Scientist: The site has a lysine lying right beside a patch of leucines and a phenylalanine. It belongs to a YlxQ family RNA-binding protein from Bacillales, and the binder is an 81-residue miniprotein.

Target: MKVGREKWISLLGLAARARELVSGEELVINDIRRKNVYLVLISADASAATAKKIQDKCQHYDIPYKVGADRFVLGSAIGKAERVVIGVKSKGFAGKISDLMDQ

Starting binder: EAILEALRELRKKEGKIVRVEEAEIEGDDDMRVYIVEVKDRYFLFVVFSDGDVEVVPFPDYEEGEFKDVTRVDDLFEALNQ

Co-folded model of the target and the binder:
């Protein structure tokens, strides 16, 4: 068993099963504009253009963001092949994921 | 104890709790996960080591989705006292 899987990634998977996530650049941007997300995750291997676009939107609408893992780790955590951008729609999950990422 | 308080709040808001099961998640000792059934609806309870409990609807739960699910009779009994 791989013991090194990070706790925030496990929690992200639970949030996906609970339908508390949105993923994909367009869908996440829409929910940022609606303030329907409480945390945005950006893969560490996102292109500079994509990362800047998402970060600018988050800053404009006062949505926190975190950068971590690569697109394959993020995708696998939520049952997809790869994902570069994920929005967390639950304030509780968002807070805990953010706290775990800061550790 | 925090889980009992959260269960009582759910019962107040949503109705009679008919089943509480604990799901074991891979390699994570810092949180405990419970599946709670109210009528035909399911809720996910995540209990963190700091005592916080997050409760969210779990509409896509399919029985057997978690491999190691254990019915928690002691917790269910305490809820009914």
């Amino acid at each position: 068993m791989k013991v090194g899987r990070e706790k925030w990634i496990s929690l992200l998977g639970l949030a996906a099963r609970a339908r508390e996530l949105v993923s994909g650049e367009e869908l996440v941007i829409n929910d940022i504009r609606r303030k329907n997300v409480y945390l945005v995750l950006i893969s560490a291997d996102a292109s500079a253009a994509t990362a800047k676009k998402i970060q600018d939107k988050c800053q404009h609408y006062d949505i926190p963001y975190k950068v971590g893992a690569d697109r394959f780790v993020l995708g696998s955590a939520i049952g997809k092949a790869e994902r570069v951008v994920i929005g967390v729609k639950s304030k509780g999950f968002a807070g805990k994921i953010s706290d775990l990422m800061d550790q | 104890e925090a889980i009992l308080e959260a269960l009582r709040e759910l019962r107040k808001k949503e109705g009679k709790i008919v089943r509480v099961e604990e799901a074991e998640i891979e390699g994570d000792d810092d949180m405990r996960v419970y599946i709670v059934e109210v009528k035909d609806r399911y809720f996910l309870f995540v209990v963190f080591s700091d005592g916080d409990v997050e409760v969210v609807p779990f509409p896509d739960y399919e029985e057997g989705e978690f491999k190691d699910v254990t019915r928690v009779d002691d917790l269910f009994e305490a809820l009914n006292q």

Colleague: That lysine is the target's Lys96. Every structure and outcome here is computed, not measured.

Scientist: The first step is Met31→Phe, on the binder's second strand. The methionine rests against the target's Ser10, Leu11 and Leu14. What happens?

Colleague: It is predicted to bind better and becomes the best design so far. Phe31 keeps to the leucines, whose nonpolar surface probably suits a rigid ring.

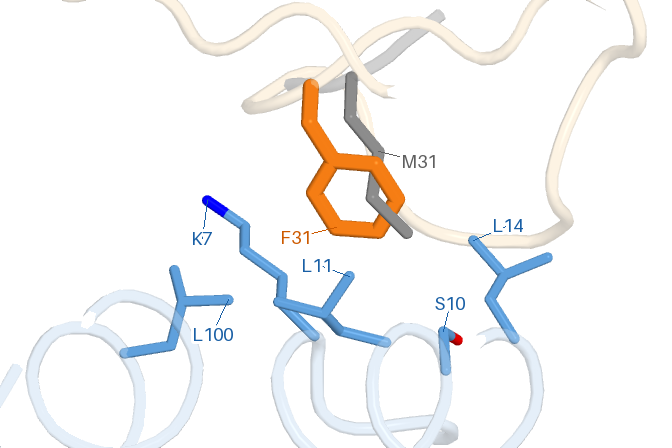
Met31→Phe near Leu11 and Leu14, with the old side chain gray, the new one orange and target residues blue. Throughout, dashed lines are the polar contacts of just the one model drawn; the description keeps to bonds found in a majority of the models.

Scientist: Next is Asp68→Val, in a loop with no steady target contact.

Colleague: Expected affinity is about the same, so we keep aspartate. Valine makes no lasting contact either.

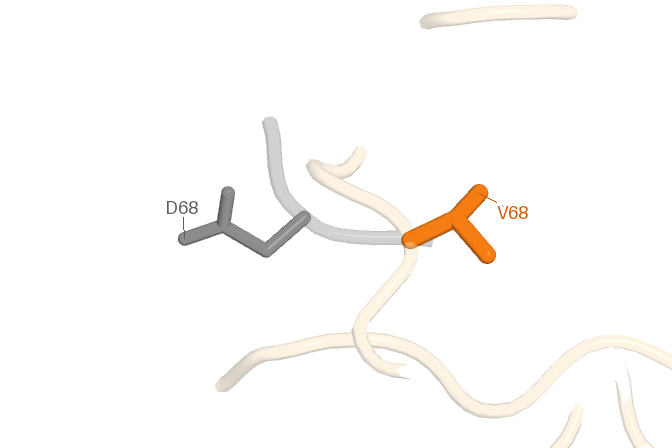
Asp68→Val, with no target residue close enough to draw.

Scientist: What about Gly27→Asp, Phe48→Glu, Glu54→Thr and Phe58→Trp together? On the target, Gly27 grazes Lys7, and Phe48 lies against Leu11 and Lys96. Glu54 hydrogen-bonds to Ser90 and covers Gly92 and Phe93, while Phe58 meets Arg17 and Ala18.

Colleague: The modelled interface deteriorates. The binder shifts, Glu48 forms a salt bridge with Lys96 but leaves Leu11, and Thr54 retains only Gly92. Trp58 adds a hydrogen bond to Ala18's backbone. Lost nonpolar packing may outweigh these gains, though no swap is isolated.

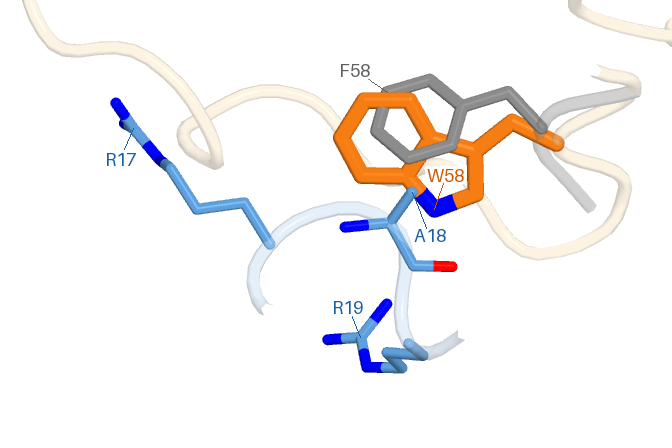
Phe58→Trp beside Arg17, Ala18 and Arg19.

Scientist: Take Ile25→Leu, Phe31→Tyr, Val46→Ala and Glu54→Arg. Ile25 touches the target's Leu14, Phe31 both leucines, Val46 Phe93, and Glu54 the stretch from Ser90 to Phe93.

Colleague: This is expected to be a far weaker binder, with no reliable placement on the target. Disturbing several packing residues at once may be too much.

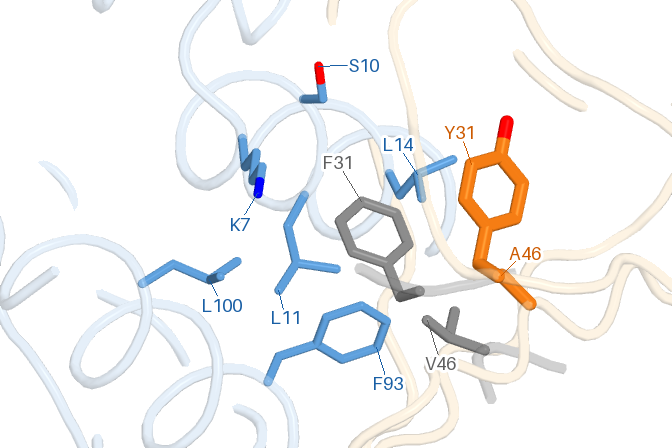
Phe31→Tyr and Val46→Ala laid onto the earlier pose, near Leu11, Leu14 and Phe93.

Scientist: And Phe31→Lys, Val46→Ser, Phe48→Tyr and Glu54→Pro? Those strand residues cover the target's Leu11, Leu14, Gly92, Phe93 and Lys96.

Colleague: That variant is predicted to bind far worse, and its position is uncertain. Polar groups facing a greasy patch could be responsible, as could proline interrupting a strand.

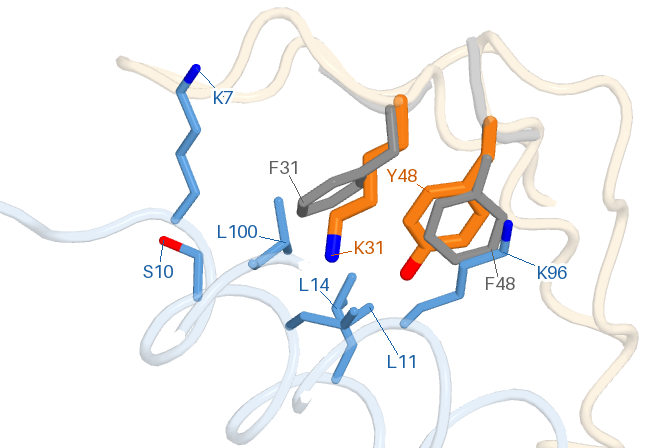
Phe31→Lys and Phe48→Tyr laid onto the earlier pose, near Leu11, Leu14 and Lys96.

Scientist: What does Phe48→Lys do alone, replacing the third strand's ring against the target's Leu11 and Lys96?

Colleague: It is expected to reduce affinity sharply. No dependable complex emerges. Losing the ring probably strips away key packing, and a positive charge beside Lys96 may add repulsion.

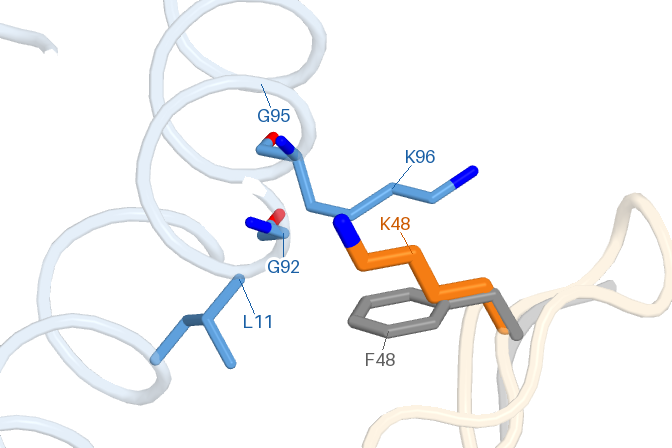
Phe48→Lys laid onto the earlier pose, near Leu11 and Lys96.

Scientist: On the same strand comes Leu44→Glu. The leucine only brushes the target's Leu14, Ala18 and Phe93.

Colleague: The modelled interface deteriorates. Glu44 touches Leu14 and pairs with Arg17, but the binder's Asp60 loses its backbone hydrogen bond to that arginine. A charge in these nonpolar surroundings likely costs more than the salt bridge returns.

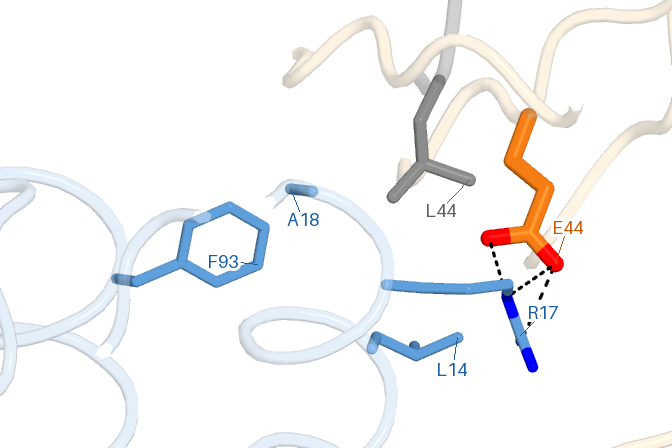
Leu44→Glu among Leu14, Arg17, Ala18 and Phe93.

Scientist: How about the loop swaps Gly27→Asn and Asp29→Glu? The glycine skims the target's Lys7, and the aspartate has no steady partner.

Colleague: Predicted binding is essentially unchanged, and neither is kept. Asn27 merely grazes Glu6 and Ser10, while Glu29 stays free.

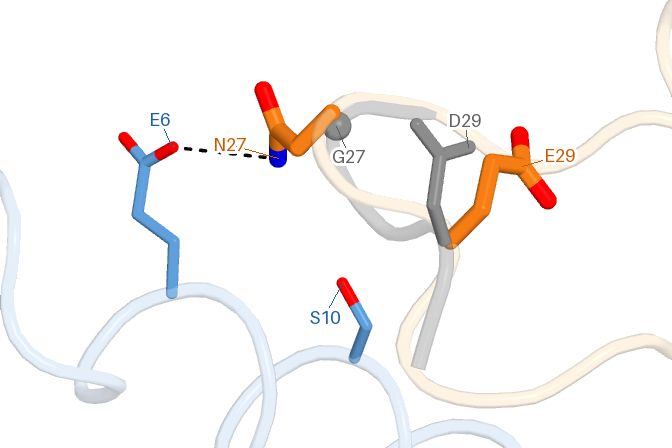
Gly27→Asn and Asp29→Glu, with Glu6 and Ser10.

Scientist: Pro59→Glu changes a loop residue resting on the target's Arg19.

Colleague: The modelled interface holds level, so proline stays. Glu59 forms no steady contact, which suggests that packing contributes little.

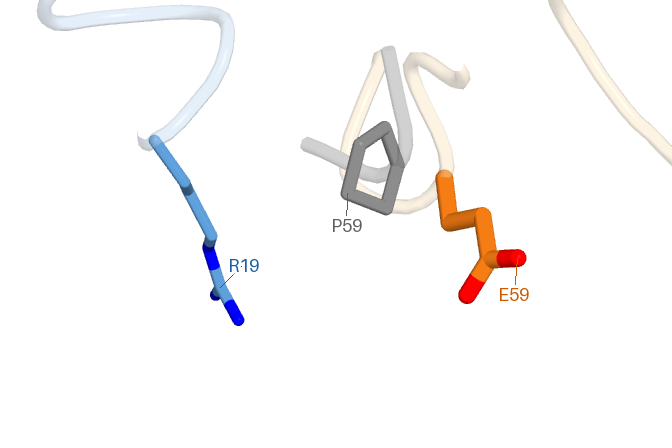
Pro59→Glu near Arg19.

Scientist: Now Phe31→Tyr with Phe66→Val. Phe31 sits on the target's Leu11 and Leu14, while Phe66, in a loop, currently has no steady contact.

Colleague: The pair is predicted to bind worse. Tyr31 keeps both leucines, reaches Leu100 and hydrogen-bonds to Leu11's backbone, but the binder's Phe58 loses Ala18. Burying a hydroxyl may be costly, though Val66 could also be responsible.

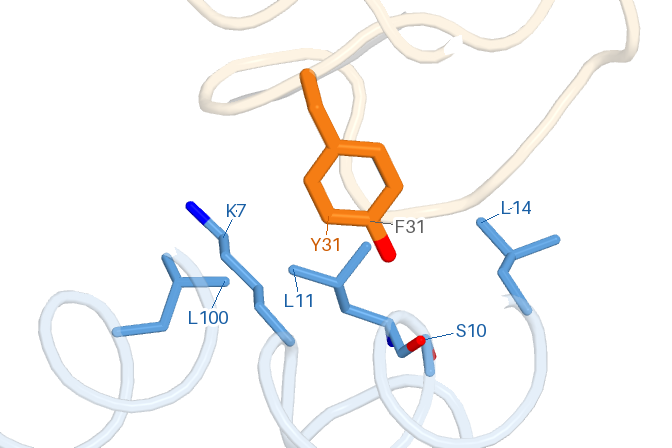
Phe31→Tyr among Leu11, Leu14 and Leu100.

Scientist: What of Glu54→Ile and Asp74→Glu? Glu54, on the fourth strand, bonds to the target's Ser90 and lies over Gly92 and Phe93. Asp74 is on a helix, out of contact.

Colleague: Together they are expected to enhance affinity greatly, and both enter the best design so far. Ile54 gives up the hydrogen bond and packs against Gly92, Phe93 and Lys96. Glu74 has no steady contact, so the likelier cause, though untested alone, is isoleucine's fit to that nonpolar surface.

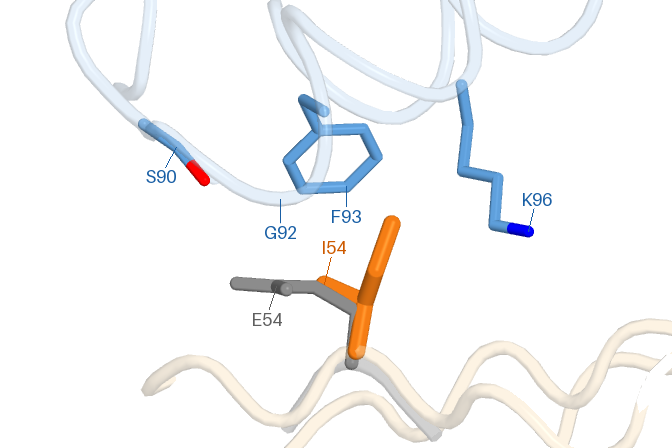
Glu54→Ile near Ser90, Gly92, Phe93 and Lys96.

Scientist: And Asp29→Glu by itself, now that the aspartate brushes the target's Lys7?

Colleague: Predicted affinity hardly moves, and we retain aspartate. The longer acid finds no lasting partner.

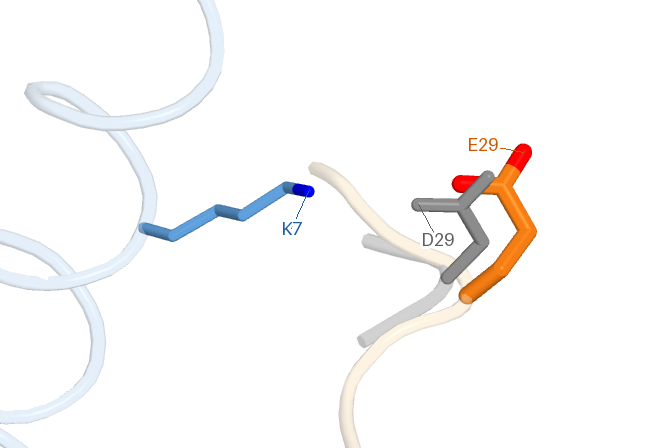
Asp29→Glu near Lys7.

Scientist: Phe58→His alters the loop ring lying on the target's Arg17 and Ala18.

Colleague: A weaker binder is expected. His58 holds Arg17 but loses Ala18, perhaps because a polar ring suits alanine's methyl group poorly.

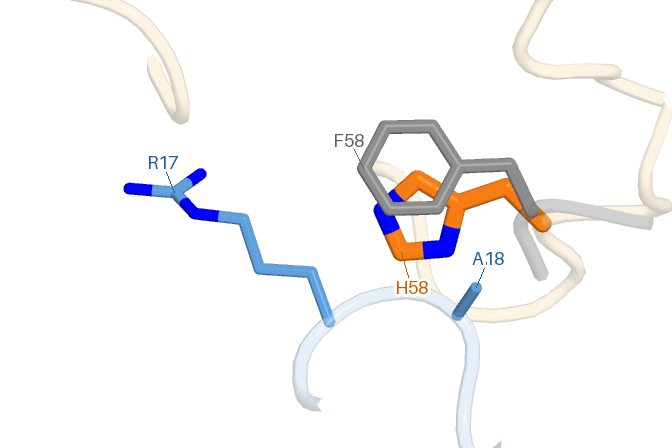
Phe58→His beside Arg17 and Ala18.

Scientist: Consider Phe48→Val, Asp50→Thr, Phe58→Val and Asp60→Asn. Phe48 covers the target's Leu11 and Lys96, and Asp50 pairs with that lysine. Phe58 meets Arg17 and Ala18, while Asp60 bonds to Arg17 and pairs with Arg19.

Colleague: The modelled interface deteriorates badly. The binder moves, Val48 and Thr50 lose contact, and Val58 and Asn60 reach Glu20. Removing rings and salt bridges together probably loosens both ends.

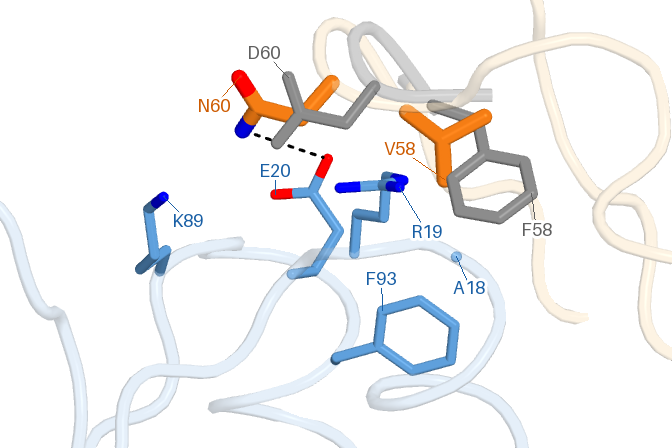
Asp60→Asn and Phe58→Val near Ala18, Arg19 and Glu20.

Scientist: Then Phe48→Val, Asp50→Glu, Asp52→Trp and Phe66→Leu? The first three surround the target's Lys96, both aspartates forming salt bridges and Phe48 also touching Leu11. Phe66 now rests on Leu14.

Colleague: These are expected to reduce affinity severely. Val48 keeps Lys96 but misses Leu11, Trp52 only skims Gly92, and Glu50 and Leu66 have no steady contacts. Losing both the ring and the salt bridges plausibly explains it.

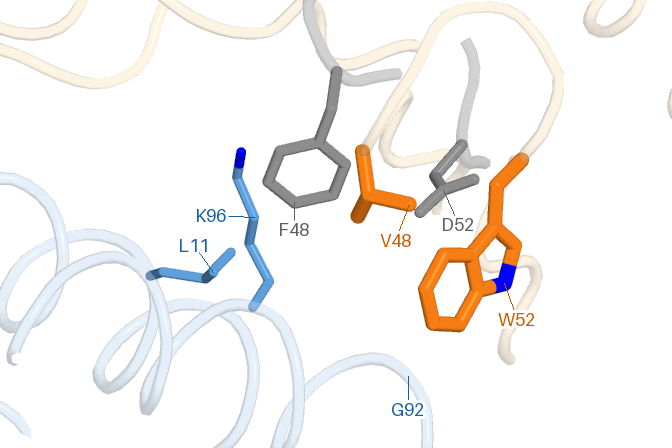
Phe48→Val and Asp52→Trp near Leu11, Gly92 and Lys96.

Scientist: Phe48→Gln puts an uncharged side chain where the ring meets the target's Leu11 and Lys96.

Colleague: It is predicted to bind far worse. Gln48 touches Lys96 but not Leu11. With no charge added, the missing ring looks like the main problem.

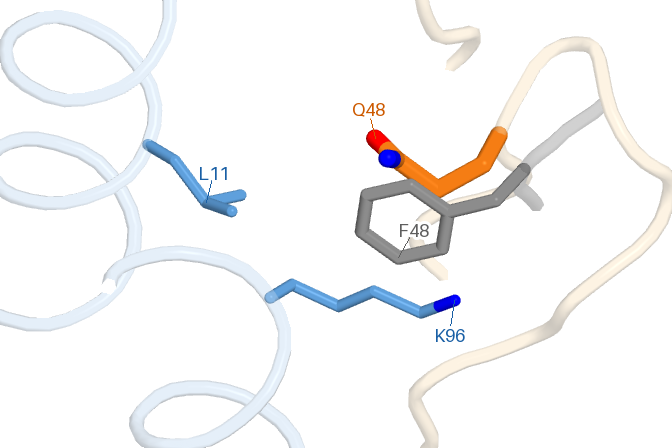
Phe48→Gln near Leu11 and Lys96.

Scientist: What about Gly27→Asn, Asp52→Thr, Phe58→Leu and Phe66→Met? On the target, Gly27 grazes Lys7, Asp52 pairs with Lys96, Phe58 covers Arg17 and Ala18, and Phe66 touches Leu14.

Colleague: The modelled interface improves, and all four are kept. Asn27 packs against Lys7 and hydrogen-bonds to Arg5's backbone. Thr52 touches Lys96 without a salt bridge, Leu58 retains both partners, and Met66 loses contact. The binder's Asp30 and Phe31 also reach Leu100. Broader packing may explain the gain, but no single swap can be credited.

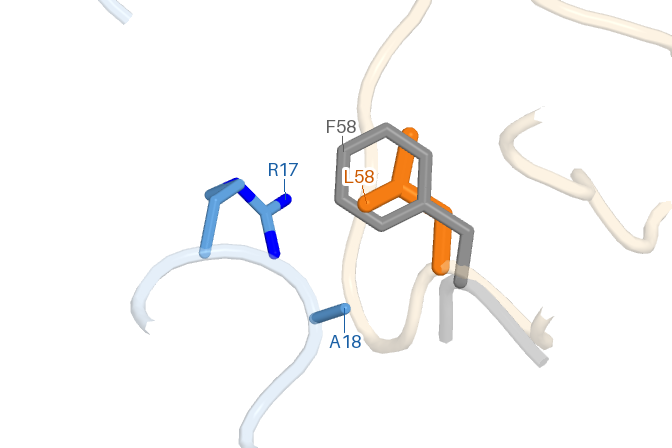
Phe58→Leu beside Arg17 and Ala18.

Scientist: Which design comes out on top?

Colleague: That last one, which is predicted to bind far better than the start: EAILEALRELRKKEGKIVRVEEAEIENDDDFRVYIVEVKDRYFLFVVFSDGTVIVVPLPDYEEGEMKDVTRVDELFEALNQ

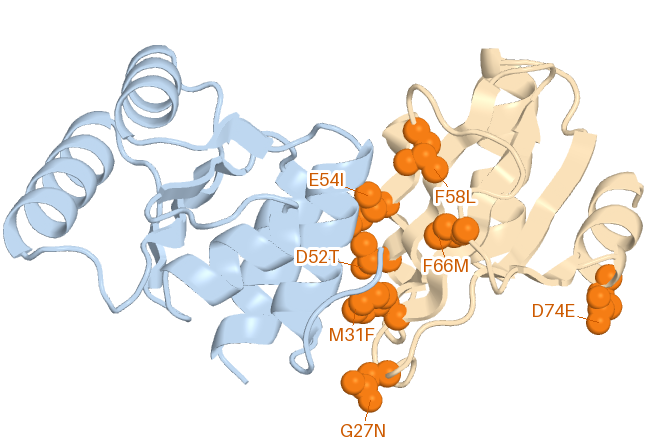
The final complex, with the target pale blue, the binder pale orange and changed side chains as orange spheres.

Scientist: So what does this target want?

Colleague: The predictions favor a nonpolar sheet face. The binder's Phe48 spans the target's Leu11 and Lys96, and every variant replacing it fares worse. Phe31 covers Leu11 and Leu100, Val33 and Leu44 meet Leu14, and Val46, Ile54 and Val56 gather on Phe93. Position 58 suits a sizeable nonpolar residue, leucine or phenylalanine, against Arg17 and Ala18.

Around the rim, the binder's Asp30, Asp50, Asp60 and Glu65 pair with the target's Lys7, Lys96, Arg19 and Arg17, respectively, while the swaps at binder positions 29, 59 and 68 matter little. The predictions favor keeping acids at that edge and avoiding charged, polar or undersized replacements in the center, even when they offer a new salt bridge or hydrogen bond.